# An antibody Fv against an Hpt domain from Oceanospirillaceae

The target, an Hpt domain-containing protein from Oceanospirillaceae: MGSMADHFDLESFEMLKDVMEDEFDELLTVYVKDSDQRLPTLHQALHESDATQLRELAHSFKGSSSNISAAPLAELCRQVEQAARDEQLHDLDVVLSQIDVEYAQVRALIQTLL

The starting antibody Fv: VH: EVQLVESGGGLIQPGGSLRLSCVVSGFYILMYPVSWIRQAPGKGLEWVSVIEFVGNTHYADSVKGRFTISRDSSQNTLYLQMNSLRAEDTAVYYCAREAVVGIAWGQGTLVTVSS VL: DIQMTQSPSPLSASVGDRVTITCQASQDIDDYLNWYQQKPGKAPKLLIHDATKLAAGVPSRFSGSGSGTDFTFTISSLQPEDIATYYCQQDYDDLLTFGGGTKVEIK

Predicted complex (target, then binder):
Amino acid sequence: MGSMADHFDLESFEMLKDVMEDEFDELLTVYVKDSDQRLPTLHQALHESDATQLRELAHSFKGSSSNISAAPLAELCRQVEQAARDEQLHDLDVVLSQIDVEYAQVRALIQTLL
Amino acid sequence: EVQLVESGGGLIQPGGSLRLSCVVSGFYILMYPVSWIRQAPGKGLEWVSVIEFVGNTHYADSVKGRFTISRDSSQNTLYLQMNSLRAEDTAVYYCAREAVVGIAWGQGTLVTVSS
Amino acid sequence: DIQMTQSPSPLSASVGDRVTITCQASQDIDDYLNWYQQKPGKAPKLLIHDATKLAAGVPSRFSGSGSGTDFTFTISSLQPEDIATYYCQQDYDDLLTFGGGTKVEIK
Repeated sequence: MGSMADHFDLESFEMLKDVMEDEFDELLTVYVKDSDQRLPTLHQALHESDATQLRELAHSFKGSSSNISAAPLAELCRQVEQAARDEQLHDLDVVLSQIDVEYAQVRALIQTLL
Repeated sequence: EVQLVESGGGLIQPGGSLRLSCVVSGFYILMYPVSWIRQAPGKGLEWVSVIEFVGNTHYADSVKGRFTISRDSSQNTLYLQMNSLRAEDTAVYYCAREAVVGIAWGQGTLVTVSS
Repeated sequence: DIQMTQSPSPLSASVGDRVTITCQASQDIDDYLNWYQQKPGKAPKLLIHDATKLAAGVPSRFSGSGSGTDFTFTISSLQPEDIATYYCQQDYDDLLTFGGGTKVEIK
């Protein structure tokens, strides 16, 4: 399991924790539930070559990951979003695999905090 | 599919209170900023209030001190508590969230403030 | 807060005219600008997103241009069914700010 600093912007993460107070644990719980449901649909959209759905799913995943300060994951999602916007779907299976790996790290770290 | 469904509108006298609800589905309300937008008959769209992702609230000057936005994450519901209602608060009230393209809107709920 | 200034308001034109509506943001919003059409008694309908991209099913006589702070919406040849109020809307931040609207009427 990697360190928090490898997968989160720690200053932003701690600021988020302070601002959210009692809602912070629920936020992390909901993020994991939402992301667990979204990740398979991202893969399905690529499999179907559905650039519109891929763009929308990647945009949403980028947004939610940024919101919890998961900067490396958000950047991978940005790459998928941009490629889908440009209808350049070649080699996105590699980026989605990187998302799978990064999300697994983010998810595991979040679970240690709950 | 993202859906937003407003309710709680009706006819109320000036000075009265009313609480609007917006049940959302297709997303978790805690993960996104969600807004109230209103439109008086024959007038433009007016942003009313937002509850940001982190829970901060903002209000249009015309409603500050009278309206309170809140959310209940367990019910996936947004609320607008409207107090000290005035005739100029008469409008269709929409619950809204930013989408990848444009805004995801509810159907709206009509609030009429009249003696 | 981002302020959106829209002009003209109102606007009268003849069928077949080229109609131009402008929108100015108080800060650089890149291309995070949408245009909506609203007909009386109906919810707003998205016409243009990302400043220049036509939404699905929207006639090609509608177009958008601009980036940064200055944006333009154009109807190349006004039709009777285009009588409506048009709004610009920024989605650069979480506040969903609208321009004041431009009511387009037929002379």

The site is largely helical. In the starting model, heavy-chain CDR-H1 and CDR-H2 cover a mostly nonpolar patch around target Leu27, Val30 and Tyr31. CDR-H3 lies against Glu56 and His59, and the light chain faces Arg55 and Arg85.

Binder residues carry the prefix H: or L:, and target residues carry none. Numbering runs sequentially along each chain rather than by an antibody convention. The parent is the best design so far, on which each replacement is made and against which it is judged. All structures and effects described here come from computer prediction, and none has been measured.

Trial 1. H:p.Tyr28Phe removes the hydroxyl from a CDR-H1 ring that rests on Val30 and Asp34. The variant ranks level with the parent, and tyrosine stays. Phenylalanine keeps these contacts and also reaches Lys33, which suggests that the ring does the packing and the hydroxyl adds little.

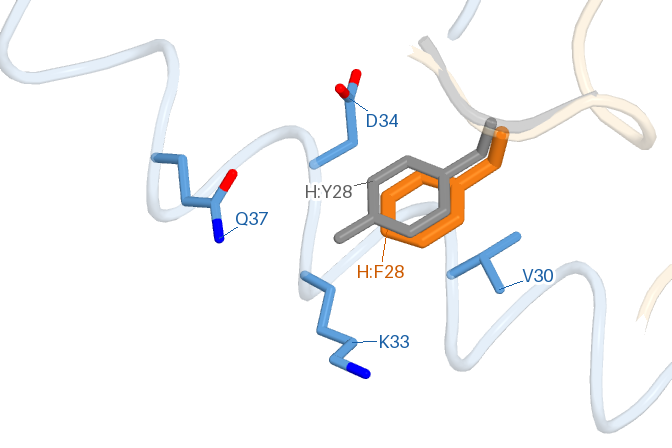
H:p.Tyr28Phe beside target Val30, Lys33, Asp34 and Gln37, with the old side chain gray, the new one orange and target residues blue. In every panel, a dashed line is a polar contact in that particular model; the description keeps to bonds found in a majority of the models.

Trial 2. H:p.Gly102Arg puts a long, positive side chain at a CDR-H3 position with no lasting target contact. Predicted affinity is higher, and the variant becomes the parent. The arginine finds no steady partner either, but the backbone of H:Val101 now hydrogen-bonds to Glu56 and H:Met31 packs on Asp34, while framework H:Arg71 loses its salt bridge to Glu23. The benefit seems indirect, perhaps because giving up a flexible glycine steadies the loop.

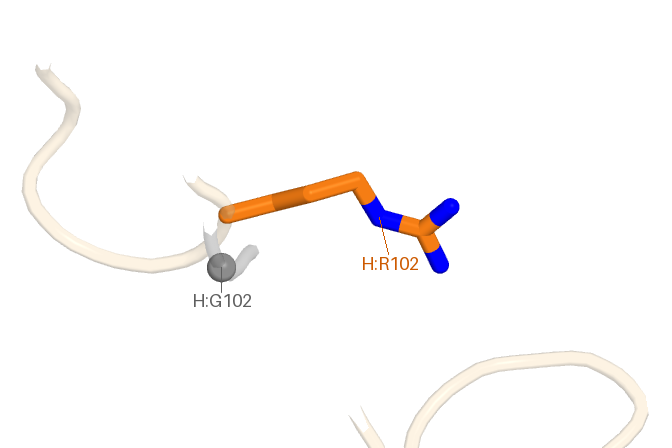
H:p.Gly102Arg, with the old binder laid onto the new pose and no target residue near enough to draw.

Trial 3. L:p.Asp30Trp exchanges a CDR-L1 carboxylate, salt-bridged to Arg85, for a large aromatic ring. The modelled interaction gets weaker, so aspartate is retained. Tryptophan lies against Arg85, and the backbone bond from H:Val101 to Glu56 disappears. Packing on the arginine apparently cannot make up for the lost charge pair and the disturbance to CDR-H3.

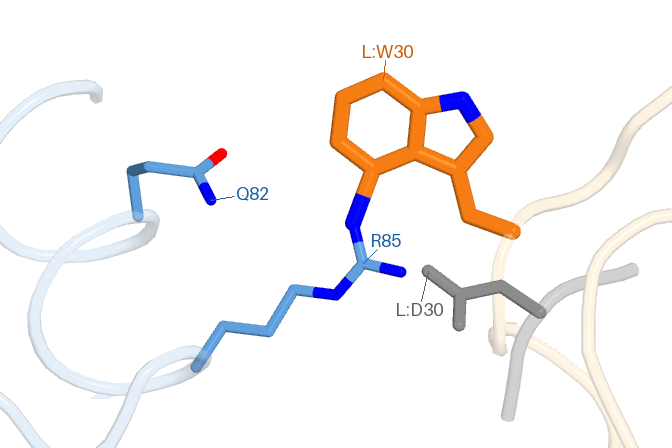
L:p.Asp30Trp with target Gln82 and Arg85.

Trial 4. H:p.Met31Trp enlarges a CDR-H1 residue that nestles against Val30, Tyr31 and Asp34. The variant ranks far worse and is discarded. No reliable bound arrangement emerges, so new contacts cannot be assigned. A plausible reading is that the slim, flexible methionine fits a space that a rigid ring cannot.

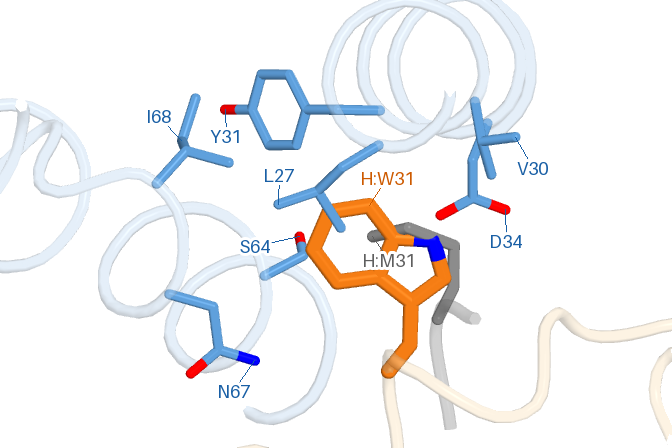
H:p.Met31Trp among target Leu27, Val30, Tyr31, Asp34, Ser64, Asn67 and Ile68.

Trial 5. L:p.Asp50Ser removes the charge from a CDR-L2 residue that forms a salt bridge with Arg55. Predicted affinity is essentially unchanged, and the parent stands. Serine hydrogen-bonds to Arg55, H:Ala99 gains packing on Glu56, and L:His49 gains a hydrogen bond to Thr52. These neutral contacts may compensate for the ion pair.

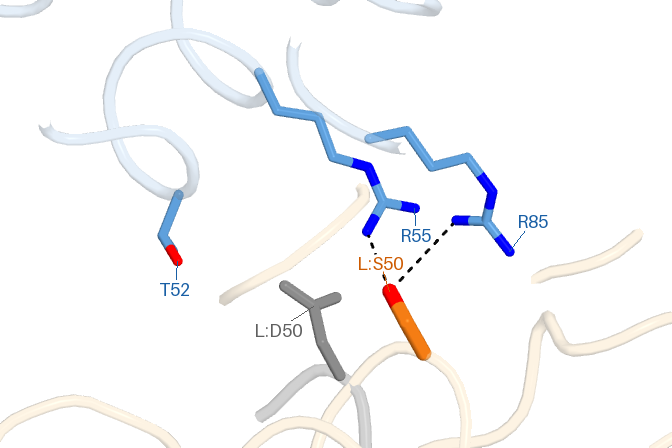
L:p.Asp50Ser with target Thr52, Arg55 and Arg85.

Trial 6. H:p.Phe53Ser trades a CDR-H2 ring lying on Leu27 and Asn67 for a small polar group. The replacement is expected to help and is carried forward. Serine only grazes Asn67, so the contacts do not explain the gain. The ring may have been an awkward fit despite the surface it covered.

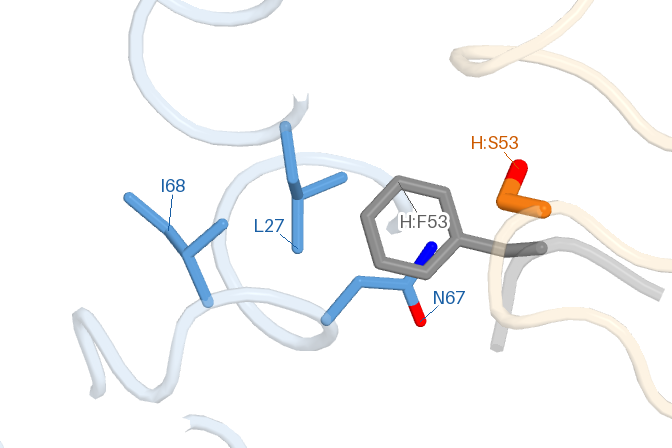
H:p.Phe53Ser near target Leu27, Asn67 and Ile68.

Trial 7. L:p.Asp50Gln offers a longer, neutral amide in place of the aspartate paired with Arg55. The ranking hardly moves, and aspartate remains. Glutamine turns to Arg85, packing against it and hydrogen-bonding to its backbone. Together with serine, this suggests that the position accepts several polar solutions and does not need a negative charge.

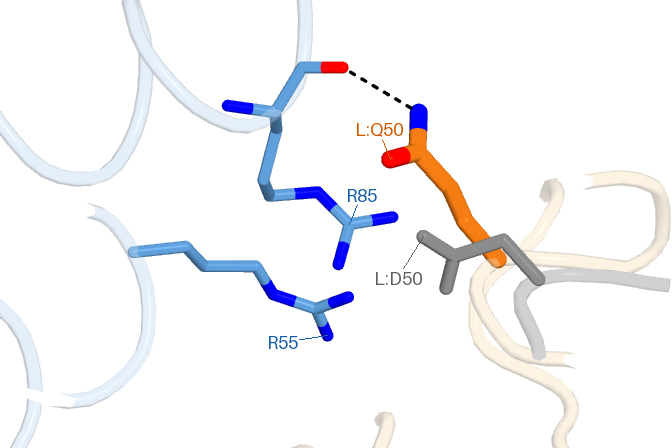
L:p.Asp50Gln with target Arg55 and Arg85.

Trial 8. H:p.Met31His brings a polar ring to the spot where methionine packs on Val30, Tyr31 and Asp34. Predicted affinity is much lower, and methionine is kept. As with tryptophan, the complex cannot be placed with confidence. Histidine is the smaller ring, so bulk alone is an unlikely explanation, and the site probably favors a pliable, nonpolar chain.

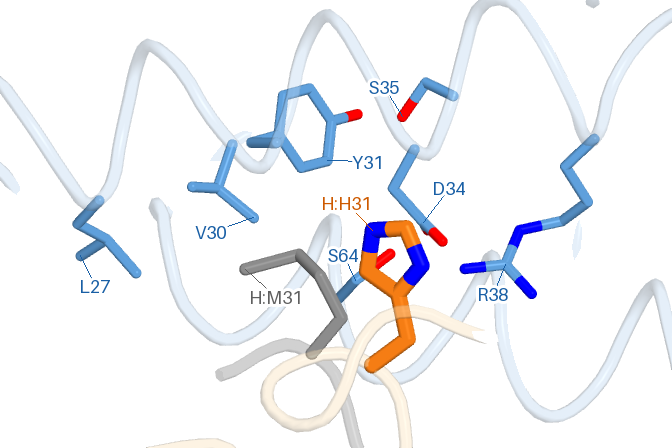
H:p.Met31His, laid onto the parent's pose, among target Leu27, Val30, Tyr31, Asp34, Ser35, Arg38 and Ser64.

Trial 9. H:p.Gly55Leu adds an aliphatic side chain at a CDR-H2 position that makes no consistent contact. The modelled interaction gets stronger, and this design takes over as the parent. Leucine packs on Leu16 and Val19, neighboring H:Val54 settles on Met20 and Leu27, and H:Val101 reaches Thr52. The likely gain is the burial of nonpolar target surface that the loop had left unused.

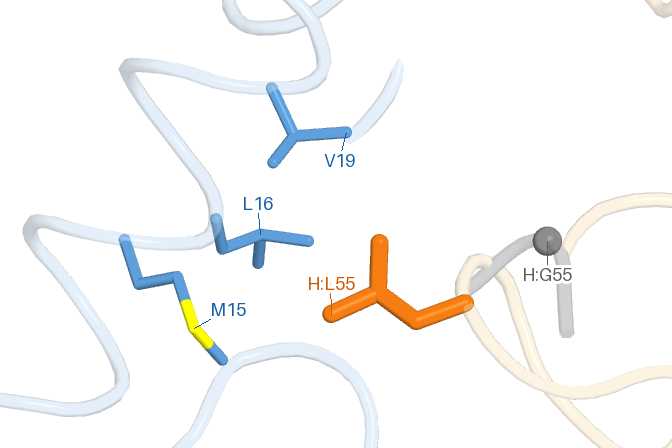
H:p.Gly55Leu, with the old binder laid onto the new pose, beside target Met15, Leu16 and Val19.

Trial 10. H:p.Val100Ala trims a CDR-H3 residue that packs on Arg55, Glu56 and His59 and bonds to Glu56 through its backbone. The variant ranks better and is adopted. Alanine keeps all these contacts and adds a backbone hydrogen bond to Arg55. Nearby, H:Glu98 now hydrogen-bonds to and packs on His59, and H:Val101 packs on Arg55. A lone methyl group probably lets the loop sit closer to the helix while keeping a nonpolar contact.

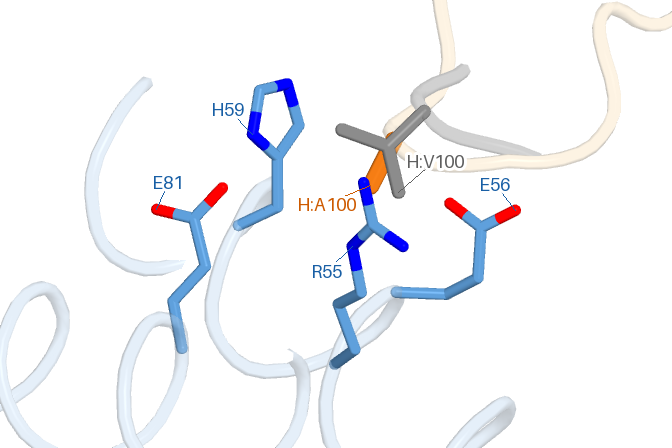
H:p.Val100Ala against target Arg55, Glu56, His59 and Glu81.

Trial 11. H:p.Val54Leu lengthens the CDR-H2 side chain resting on Met20 and Leu27 by one carbon. This is expected to hurt badly, and valine is retained. Leucine leaves those partners and touches Leu16 and Asn67 instead. Both side chains are hydrophobic, so shape is the likely cause, with the compact valine fitting where leucine cannot.

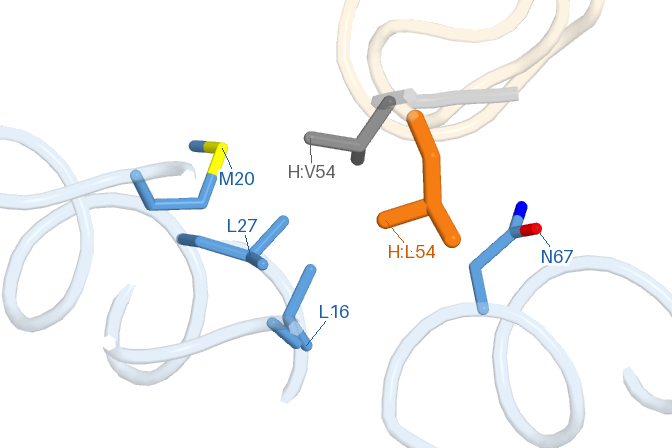
H:p.Val54Leu with target Leu16, Met20, Leu27 and Asn67.

Trial 12. H:p.Ala100Ser adds a hydroxyl to the alanine that packs on Arg55, Glu56 and His59 and makes backbone bonds to Arg55 and Glu56. The modelled interaction gets far weaker, and the parent is kept. Serine hydrogen-bonds to Arg55 and still touches His59, but the backbone bonds are gone. H:Glu98 also lets go of His59, and H:Leu30 of Val30. Smallness is apparently not enough, and the hydroxyl may draw the loop out of its close fit.

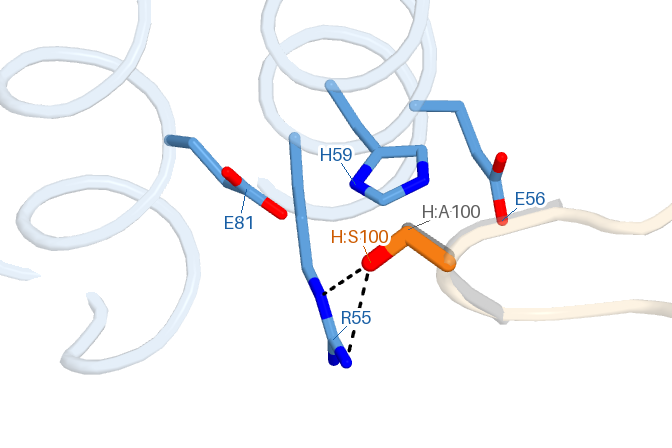
H:p.Ala100Ser against target Arg55, Glu56, His59 and Glu81.

Trial 13. H:p.Tyr32His shortens a CDR-H1 aromatic residue that hydrogen-bonds to Arg38 and packs on Ser60. The two designs rank about equally, so tyrosine stays. Histidine makes only glancing contact with either partner, which implies that the tyrosine's contacts contribute little net benefit.

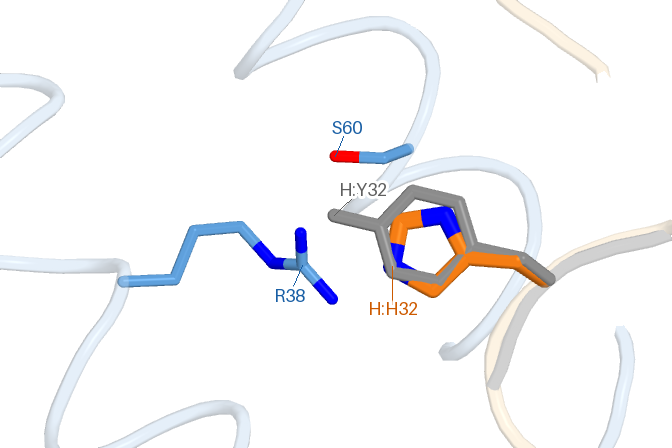
H:p.Tyr32His with target Arg38 and Ser60.

Trial 14. H:p.Tyr28Phe is tried on the present parent, where the tyrosine lies across Val30, Lys33 and Asp34. Predicted affinity holds steady, and the replacement is not adopted. Phenylalanine covers the same residues, so the hydroxyl appears dispensable in this background too.

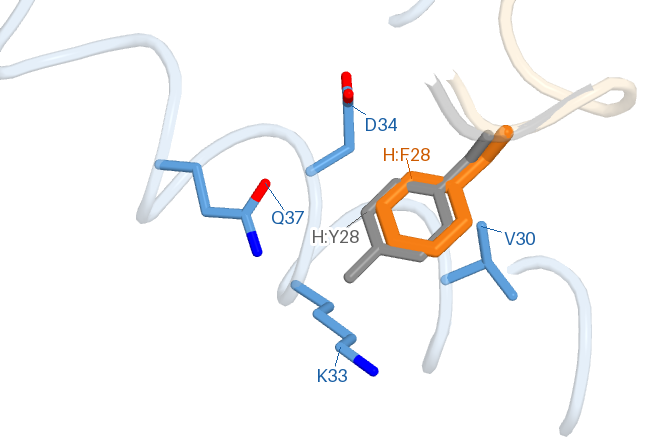
H:p.Tyr28Phe beside target Val30, Lys33, Asp34 and Gln37.

Trial 15. H:p.Arg102Asn substitutes a short, neutral side chain at a position whose backbone by now hydrogen-bonds to Glu56. The modelled interaction is about as strong as before, and arginine remains. Asparagine preserves the backbone bond. The earlier gain over glycine therefore seems to owe more to loop conformation than to positive charge.

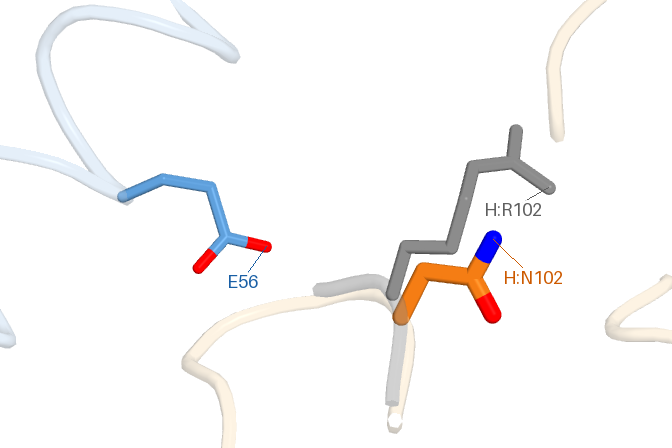
H:p.Arg102Asn with target Glu56.

Trial 16. H:p.Ala100Thr places a branched, hydroxyl-bearing residue where alanine lies against Arg55, Glu56 and His59, with backbone bonds to Arg55 and Glu56. The variant ranks worse and is set aside. Threonine bonds to Glu56 through both backbone and side chain and packs on His59, but loses Arg55. H:Glu98 parts from His59, and H:Arg102 loses its backbone bond to Glu56. As with serine, a new hydrogen bond seems to come at the expense of the surrounding network. Threonine costs less despite being larger, which points to polarity as well as size.

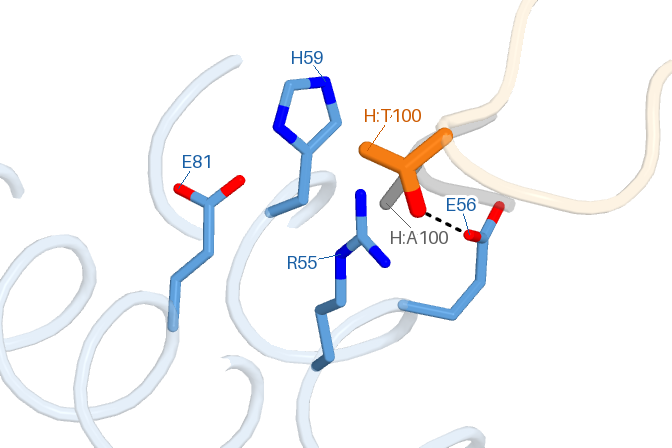
H:p.Ala100Thr against target Arg55, Glu56, His59 and Glu81.

Trial 17. H:p.Tyr32Glu puts a carboxylate in place of the tyrosine that bonds to Arg38 and leans on Ser60. It is expected neither to help nor to hurt, and the parent is unchanged. Glutamate forms a salt bridge with Arg38 and a hydrogen bond to Ser60, while H:Leu30 gains packing on Glu26. The cost of stripping water from the charges may cancel their attraction. The histidine result likewise suggests that little depends on this position.

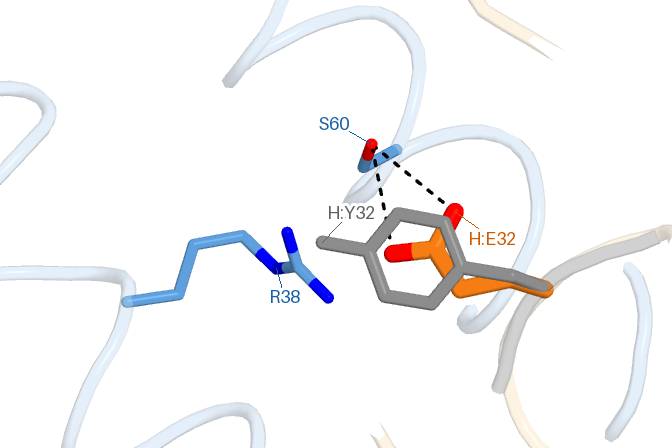
H:p.Tyr32Glu with target Arg38 and Ser60.

Trial 18. L:p.Asp31Phe swaps a CDR-L1 aspartate, salt-bridged to Arg85, for a nonpolar ring. Predicted affinity is lower, and aspartate is kept. Phenylalanine scarcely reaches Arg85. L:Tyr32 gains a hydrogen bond to that arginine and H:Arg71 pairs with Glu23 again, but H:Ala100 loses its backbone bonds to Arg55 and Glu56, and H:Glu98 no longer packs on His59. As at L:Asp30, exchanging the acid for a ring seems to unsettle CDR-H3 as well as break a charge pair.

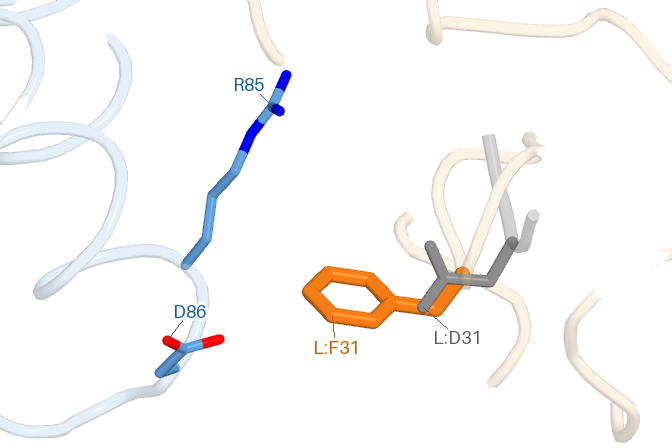
L:p.Asp31Phe with target Arg85 and Asp86.

The best design is the one reached in trial 10, which carries H:p.Phe53Ser/p.Gly55Leu/p.Val100Ala/p.Gly102Arg and an unchanged light chain. It ranks far better than the start, and its interface is predicted with confidence.

The final Fv: VH: EVQLVESGGGLIQPGGSLRLSCVVSGFYILMYPVSWIRQAPGKGLEWVSVIESVLNTHYADSVKGRFTISRDSSQNTLYLQMNSLRAEDTAVYYCAREAAVRIAWGQGTLVTVSS VL: DIQMTQSPSPLSASVGDRVTITCQASQDIDDYLNWYQQKPGKAPKLLIHDATKLAAGVPSRFSGSGSGTDFTFTISSLQPEDIATYYCQQDYDDLLTFGGGTKVEIK

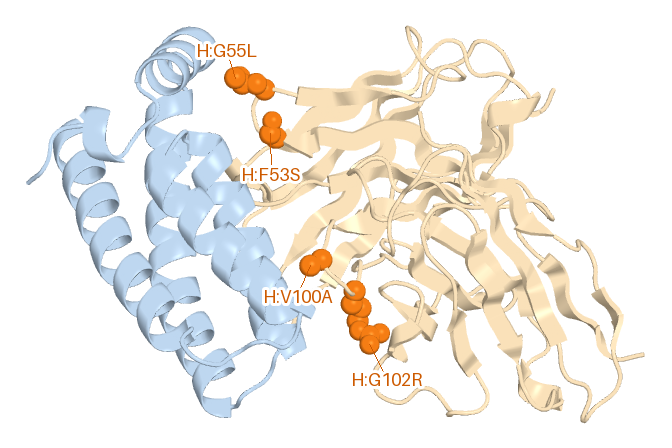
The whole final complex, with the target pale blue, the binder pale orange and the side chains that differ from the start as orange spheres.

On the nonpolar part of this target, the predictions favor aliphatic side chains of well-matched shape: H:Met31 against Val30 and Tyr31, H:Val54 on Met20 and Leu27, and H:Leu55 on Leu16 and Val19. Beside them, H:Ser53 is preferred to phenylalanine. Along Arg55, Glu56 and His59 they favor a closely seated CDR-H3 that bonds through its backbone, with the small, nonpolar H:Ala100 and with H:Glu98 reaching His59. Arginine and asparagine serve equally at H:102, where glycine ranks lower. Near Arg85 they favor keeping L:Asp30 and L:Asp31.

There is more freedom at H:28, which takes tyrosine or phenylalanine, and at H:32 and L:50, which tolerate the polar alternatives tried. The replacements expected to hurt, and so best avoided, are tryptophan or histidine at H:31, leucine at H:54, a hydroxyl at H:100, and aromatic rings in place of the CDR-L1 aspartates.